Target, a plastocyanin/azurin family copper-binding protein from Pseudomonadota: MLNKSITIFIAFLLSLSASANEMANVSIKKFEFIPKEITVKKGTKIRWTNNEKRQYHNVWFEEQGVPEPDYFFPEEYFEMEFNEVGTFPYRCGPHPKMTGVVIVTD

Starting binder, a nanobody (VHH): EVQLQESGGGLVQAGGSLRLSCAASGSGASTNYMGWYRQAPGKQREVVAVINKDGNAAYVDSVKGRFTISRDNAKNTVYLQMNSLKPEDTAVYYCNVRLGASPPDREWGKGTLVTVSS

Co-folded model of the target and the binder:
Amino acid sequence: MLNKSITIFIAFLLSLSASANEMANVSIKKFEFIPKEITVKKGTKIRWTNNEKRQYHNVWFEEQGVPEPDYFFPEEYFEMEFNEVGTFPYRCGPHPKMTGVVIVTD
Amino acid sequence: EVQLQESGGGLVQAGGSLRLSCAASGSGASTNYMGWYRQAPGKQREVVAVINKDGNAAYVDSVKGRFTISRDNAKNTVYLQMNSLKPEDTAVYYCNVRLGASPPDREWGKGTLVTVSS
Repeated sequence: MLNKSITIFIAFLLSLSASANEMANVSIKKFEFIPKEITVKKGTKIRWTNNEKRQYHNVWFEEQGVPEPDYFFPEEYFEMEFNEVGTFPYRCGPHPKMTGVVIVTD
Repeated sequence: EVQLQESGGGLVQAGGSLRLSCAASGSGASTNYMGWYRQAPGKQREVVAVINKDGNAAYVDSVKGRFTISRDNAKNTVYLQMNSLKPEDTAVYYCNVRLGASPPDREWGKGTLVTVSS
């Protein structure tokens, strides 16, 4: 009776430690963030992949007061982890009409 | 580890030309993107031009039509031909290689000074 309870508890704890890696994806193509709006849970890492042929971009959370980040080129990606609940608009620096939003929930 | 050796900087009069070279060596030197950045006094480092291993290039607008980036994949060397130089082009020019597909995975050269006199 006691041994069955301990075994189940140990297996459950190992399962919990393996679930820390949430990843979401945004594609960049034709001067658009796809999807334009993405909703993720707190702790999610988002990868932006540049799927253009010849165009560089960045992902700039300008309203957060951060400096404009460096560019990434076709076949490259940019990653960021989101650990705060909120709504985070962003844009490409060189392309001001190229906008997106990250919505982070509990 | 990748090591970068820049050459070709110097003093030139406005309207002149220079050719920069950067040879990459060491483990991982055969990378997808190579390029040039520059930093003028009191300014942030900015991209000038980049080129991938297939020869696809991108340029900042202020140098389009004046600068040409090229590479020799067999030598792991990137070149920047700078024509019609202006005093505004005065900067330290840094070679850059991308070690992976993410911006933090990159290496920089020590830089080569380009001075364009009026």

The site covers target residues D70 to E79, rich in acidic and aromatic side chains, and the loop R54 to Y56. Initially, binder Y33 and V50 lie against target F73, R98 and R106 pair with target E76 and D70, and A101 and S102 meet target Y77. Numbering is sequential along each chain, not by an antibody scheme. All structures and binding outcomes here are computed, not measured.

## G100->I

Benchmarked against the starting design, the G100->I mutant ranks lower for predicted binding. The CDR3 glycine only grazes target E76, and isoleucine leaves no reliable pose. A bulky, branched residue may not suit the loop here.

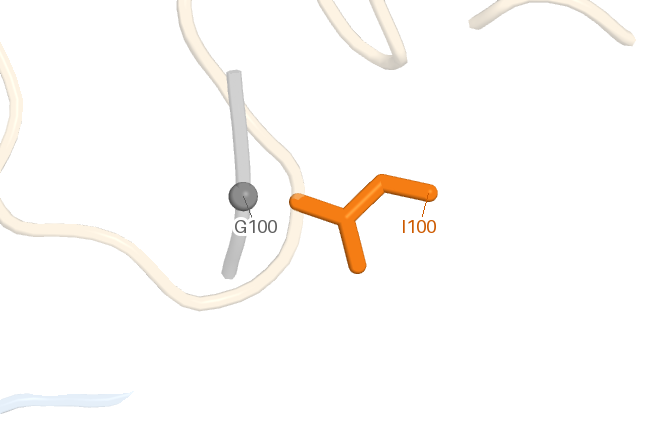
G100->I, with the old side chain gray, the new one orange, and no target residue (blue in these close-ups) near enough to draw. Dashes in these pictures mark polar contacts in a single prediction; the text goes by what most predictions agree on, which may be fewer bonds.

## A58->I

Computationally, the binder carrying A58->I compares favorably with the starting design, and the mutation is kept. This CDR2 alanine just reaches target R54 and Y56. Isoleucine rests against both, plus F73 and P74, probably filling a hydrophobic gap, though binder R98 loses some contact with target E76.

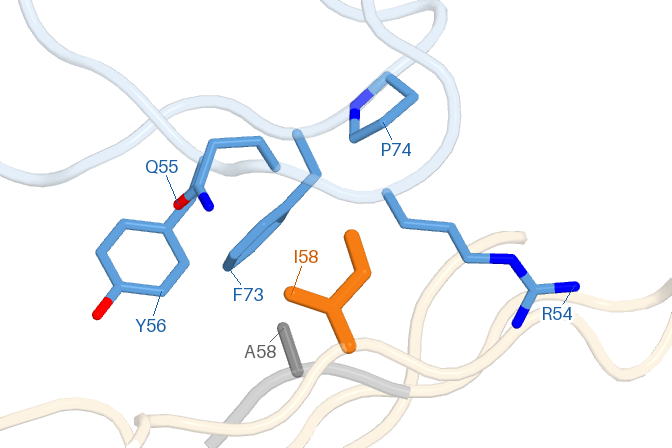
A58->I beside target R54, Y56, F73 and P74.

## Y33->D

Y33->D gives a much looser predicted binder than the best design so far. The CDR1 tyrosine covers target F73, P74 and E76 and hydrogen-bonds to the P74 backbone. With aspartate the complex cannot be modelled confidently, plausibly because it removes the ring and brings negative charge near target E76.

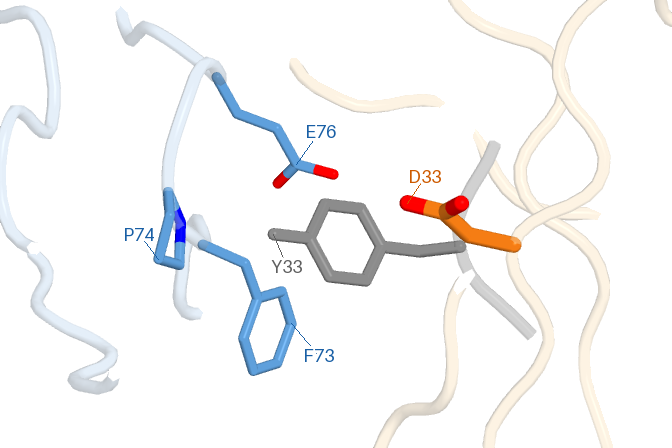
Y33->D beside target F73, P74 and E76.

## Y33->H

In silico, the Y33->H mutant's affinity declines relative to the best design so far. Histidine touches and hydrogen-bonds to target E76 but gives up F73 and P74. Binder R98 also loses target Y71 and F73, and binder N32 its bond to target E75. The smaller ring seems unable to span the patch.

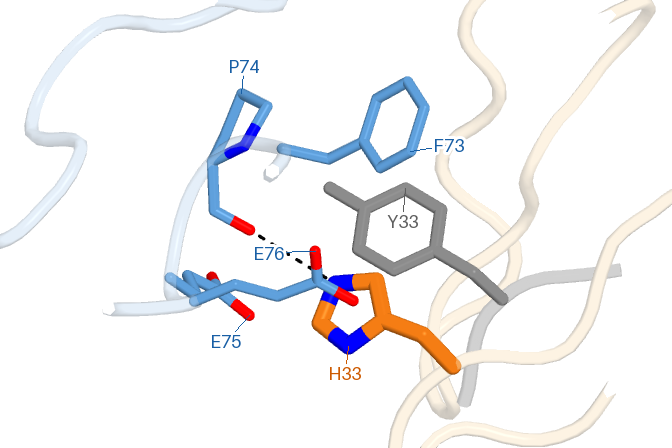
Y33->H beside target F73, P74, E75 and E76.

## A57->L + S102->G

If the binder takes on A57->L + S102->G, its predicted engagement is severely impaired. Beforehand, A57 in CDR2 brushes target R54 and S102 in CDR3 lies against target Y77. The mutant has no trustworthy pose, and either change could be responsible.

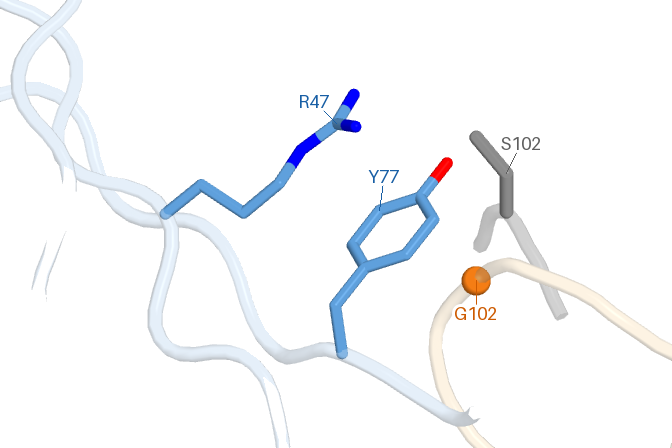
S102->G beside target R47 and Y77.

## Y33->I + R106->W

Against the best design so far, Y33->I + R106->W ranks lower for predicted binding. Isoleucine retains only target F73. In CDR3, tryptophan reaches target F73 but replaces the salt bridge to D70 with a hydrogen bond. The added hydrophobic contact apparently cannot offset the combined losses.

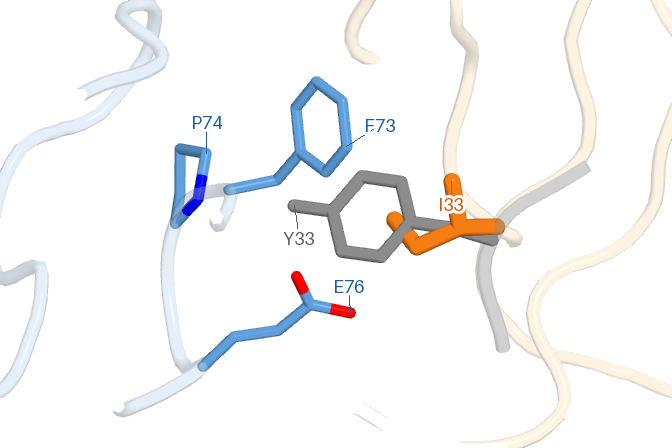
Y33->I beside target F73, P74 and E76.

## R98->L

Computationally, the binder carrying R98->L binds far less well than the best design so far. This CDR3 arginine forms a salt bridge with target E76, hydrogen-bonds to the Y71 backbone and leans on F73. Leucine can supply neither polar interaction, which may be why no convincing pose emerges.

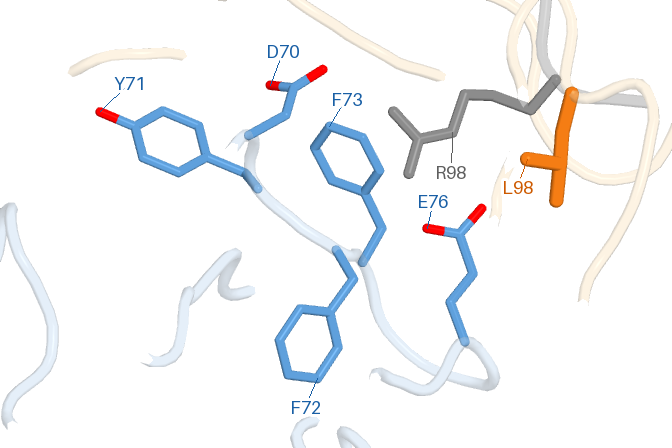
R98->L beside target D70, Y71, F73 and E76.

## Y33->W + I58->Q

Y33->W + I58->Q yields a much weaker predicted binder, with no dependable pose. Both original residues touch target P74 and F73. Tryptophan may crowd that patch while glutamine makes its cover more polar, but their effects cannot be separated.

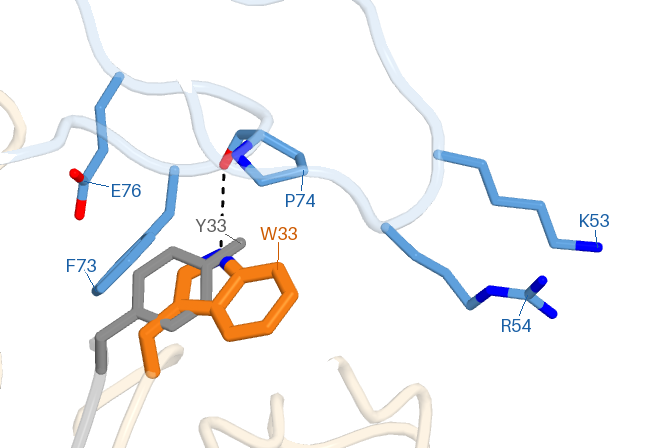
Y33->W beside target R54, F73, P74 and E76.

## P104->M

In silico, the P104->M mutant's affinity improves, making it the best design so far. Neither residue at this CDR3 position touches the target consistently. Binder R98 regains close contact with target E76, while binder N32 and R106 lose contacts with target E75 and D70, respectively. These shifts do not clearly explain the gain; removing proline may let the loop settle differently.

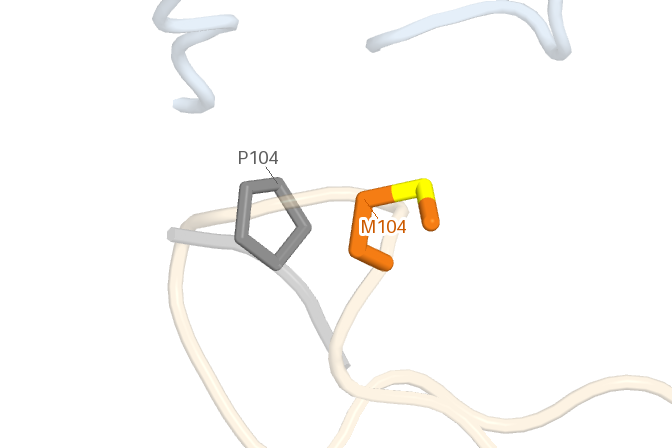
P104->M, with the old binder laid onto the new pose and no target residue near enough to draw.

## Y33->R + V50->Y + I58->T + P103->D

With Y33->R + V50->Y + I58->T + P103->D, engagement is expected to be greatly impaired. The first three mutations alter residues surrounding target F73, and the last puts an acid where proline meets target F72, within an acidic stretch. The pose becomes uncertain, and no single cause can be assigned.

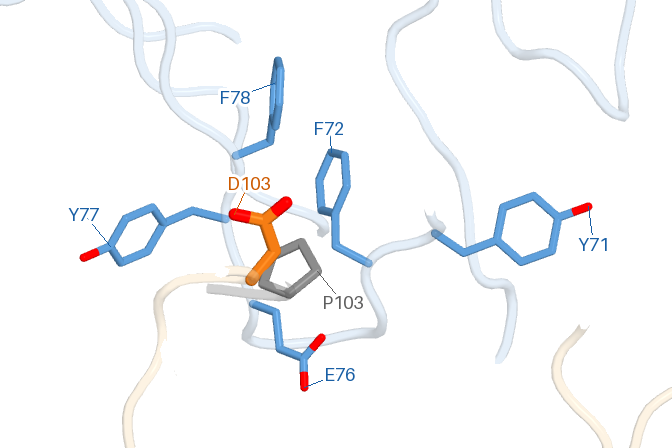
P103->D beside target F72, E76, Y77 and F78.

## Y33->F

Benchmarked against the best design so far, Y33->F ranks far lower for predicted binding. Phenylalanine stays against target F73 but loses E76 and the hydrogen bond to the P74 backbone. A new salt bridge from binder R106 to target D70 does not compensate. Only the hydroxyl has been removed, suggesting that it helps anchor the ring.

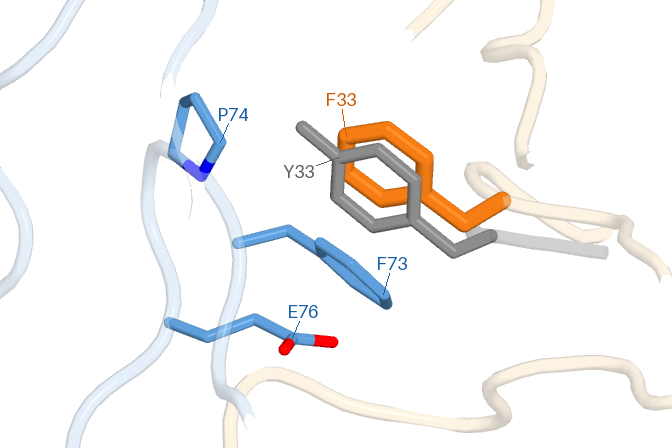
Y33->F beside target F73, P74 and E76.

## Y33->T + A101->K + S102->Y + P103->L

The binder carrying Y33->T + A101->K + S102->Y + P103->L compares very unfavorably in computed binding with the best design so far. Lysine and tyrosine maintain contact with target Y77. Leucine adds target D70, F78 and a backbone hydrogen bond with Y77. However, threonine loses the bond to target P74, and binder R98 lets go of target D70 and F73. These losses may outweigh the additions.

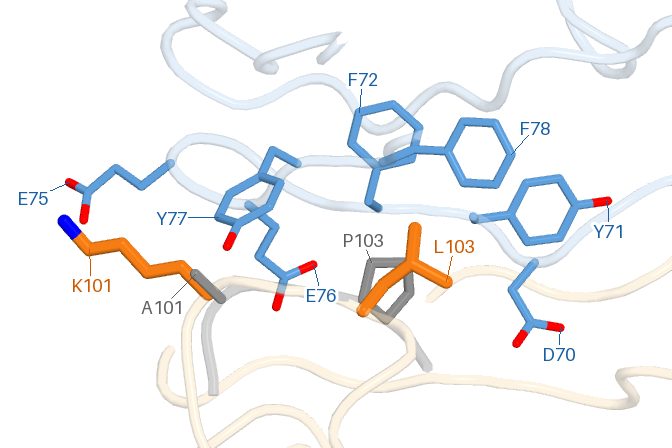
P103->L + A101->K beside target D70, F72, Y77 and F78.

## Y33->F + V50->A + Y59->V + S102->H

Y33->F + V50->A + Y59->V + S102->H makes a far looser predicted binder than the best design so far. In CDR2, alanine still meets target F73, while valine drops a faint contact with target Y56. Histidine stays beside target Y77. The hydrogen bond to target P74 is missing again, and Y33->F alone could account for a large decline.

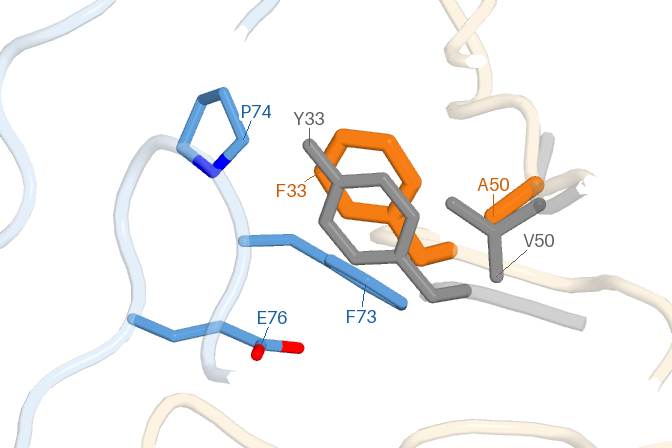
Y33->F + V50->A beside target F73, P74 and E76.

## N56->D + A57->P + P103->A + R106->K

In silico, affinity improves with N56->D + A57->P + P103->A + R106->K, and all four are carried forward. The two CDR2 positions lose their contacts with target R54, including a hydrogen bond. Alanine keeps target F72, adds E76 and bonds backbone to backbone with Y77, probably using the amide hydrogen that proline lacks. Lysine forms a salt bridge with target D70, where arginine had ceased to make steady contact. Binder M104 also reaches target F78. The CDR3 changes look helpful, though none is isolated.

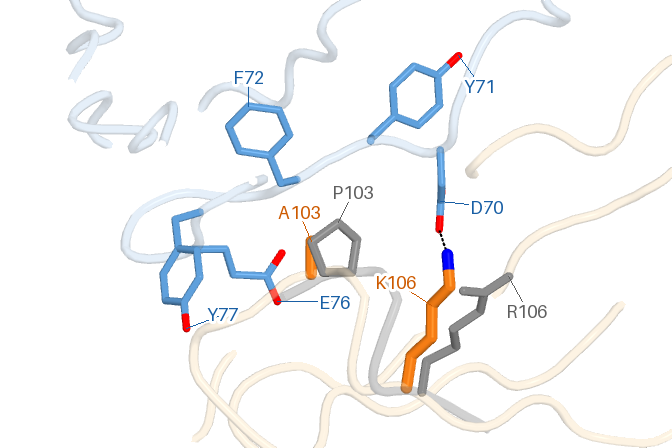
P103->A + R106->K beside target D70, F72, E76 and Y77.

## A101->R + M104->D

If the binder takes on A101->R + M104->D, its predicted engagement is about the same, so neither is kept. Arginine preserves the contacts with target Y77 and adds a hydrogen bond to the E75 backbone. Aspartate gives up methionine's contact with target F78, and binder A103 loses target E76. Gains and losses may cancel.

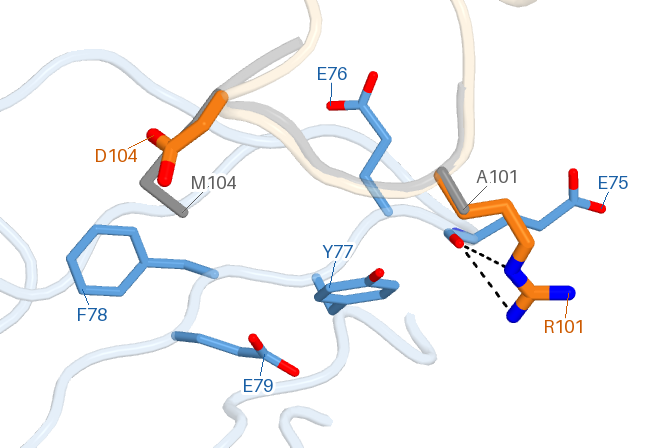
A101->R + M104->D beside target E75, E76, Y77 and F78.

## G100->S + A101->L

The G100->S + A101->L mutant ranks higher for predicted binding and becomes the best design so far. Serine, like glycine, only skims target E76. Leucine keeps the contact and backbone bond with target Y77 and extends to E75. That extra buried surface is a plausible cause, although serine may contribute by shaping the loop.

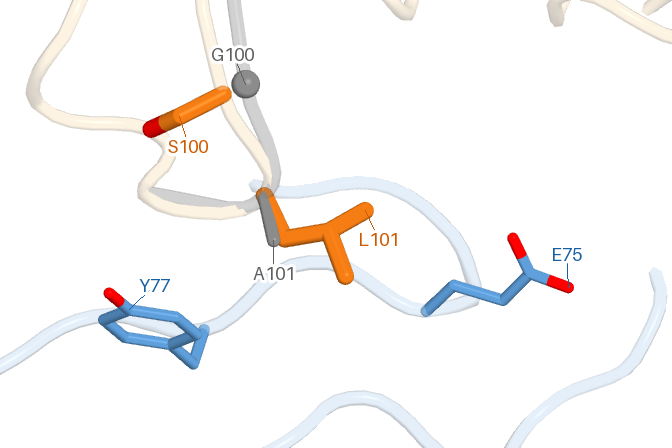
G100->S + A101->L beside target E75 and Y77.

## S102->F

Computationally, the binder carrying S102->F binds much less favorably than the best design so far. Phenylalanine touches target Y77 as serine does, but binder R98 loses its salt bridge to target D70, and framework V47 loses target Y56. The same losses appear in the mutants with tyrosine or histidine here, suggesting that a ring shifts the binder's seating.

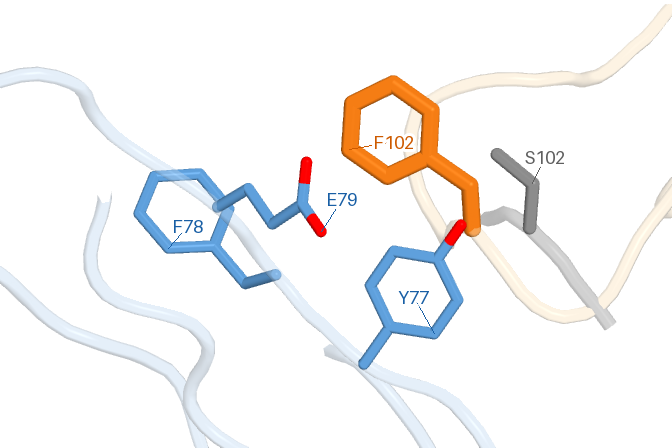
S102->F beside target Y77, F78 and E79, with the old binder laid onto the new pose.

## The resulting design

The best design overall is: EVQLQESGGGLVQAGGSLRLSCAASGSGASTNYMGWYRQAPGKQREVVAVINKDGDPIYVDSVKGRFTISRDNAKNTVYLQMNSLKPEDTAVYYCNVRLSLSAMDKEWGKGTLVTVSS

It carries N56->D + A57->P + A58->I + G100->S + A101->L + P103->A + P104->M + R106->K. Its interface is modelled with confidence, and its predicted binding is far better than at the start.

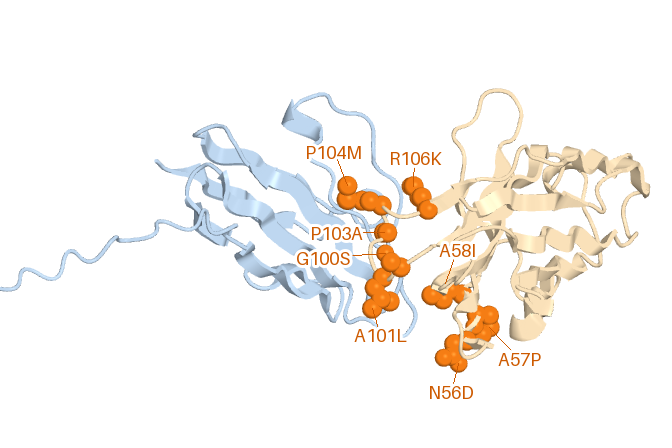
The whole final complex, target pale blue and binder pale orange, with side chains that differ from the start as orange spheres.

## What the target wants

The predictions favor hydrophobic cover around target Y56, F73 and P74, supplied by binder Y33, V47, V50 and I58. Position 33 prefers tyrosine, apparently for both ring and hydroxyl: every mutant replacing it fares worse.

For the acids, the models favor arginine at binder position 98, bridging target D70 and E76. Binder K106 and framework Y37 also engage target D70.

Along the target strand, the favored CDR3 makes backbone bonds to Y77 from binder L101 and A103, keeps a small serine at 102, and lays M104 against target F78 and E79. The predictions argue against isoleucine at binder position 100, aromatic rings at 102, and trading the polar anchors at 33 and 98 for purely hydrophobic side chains.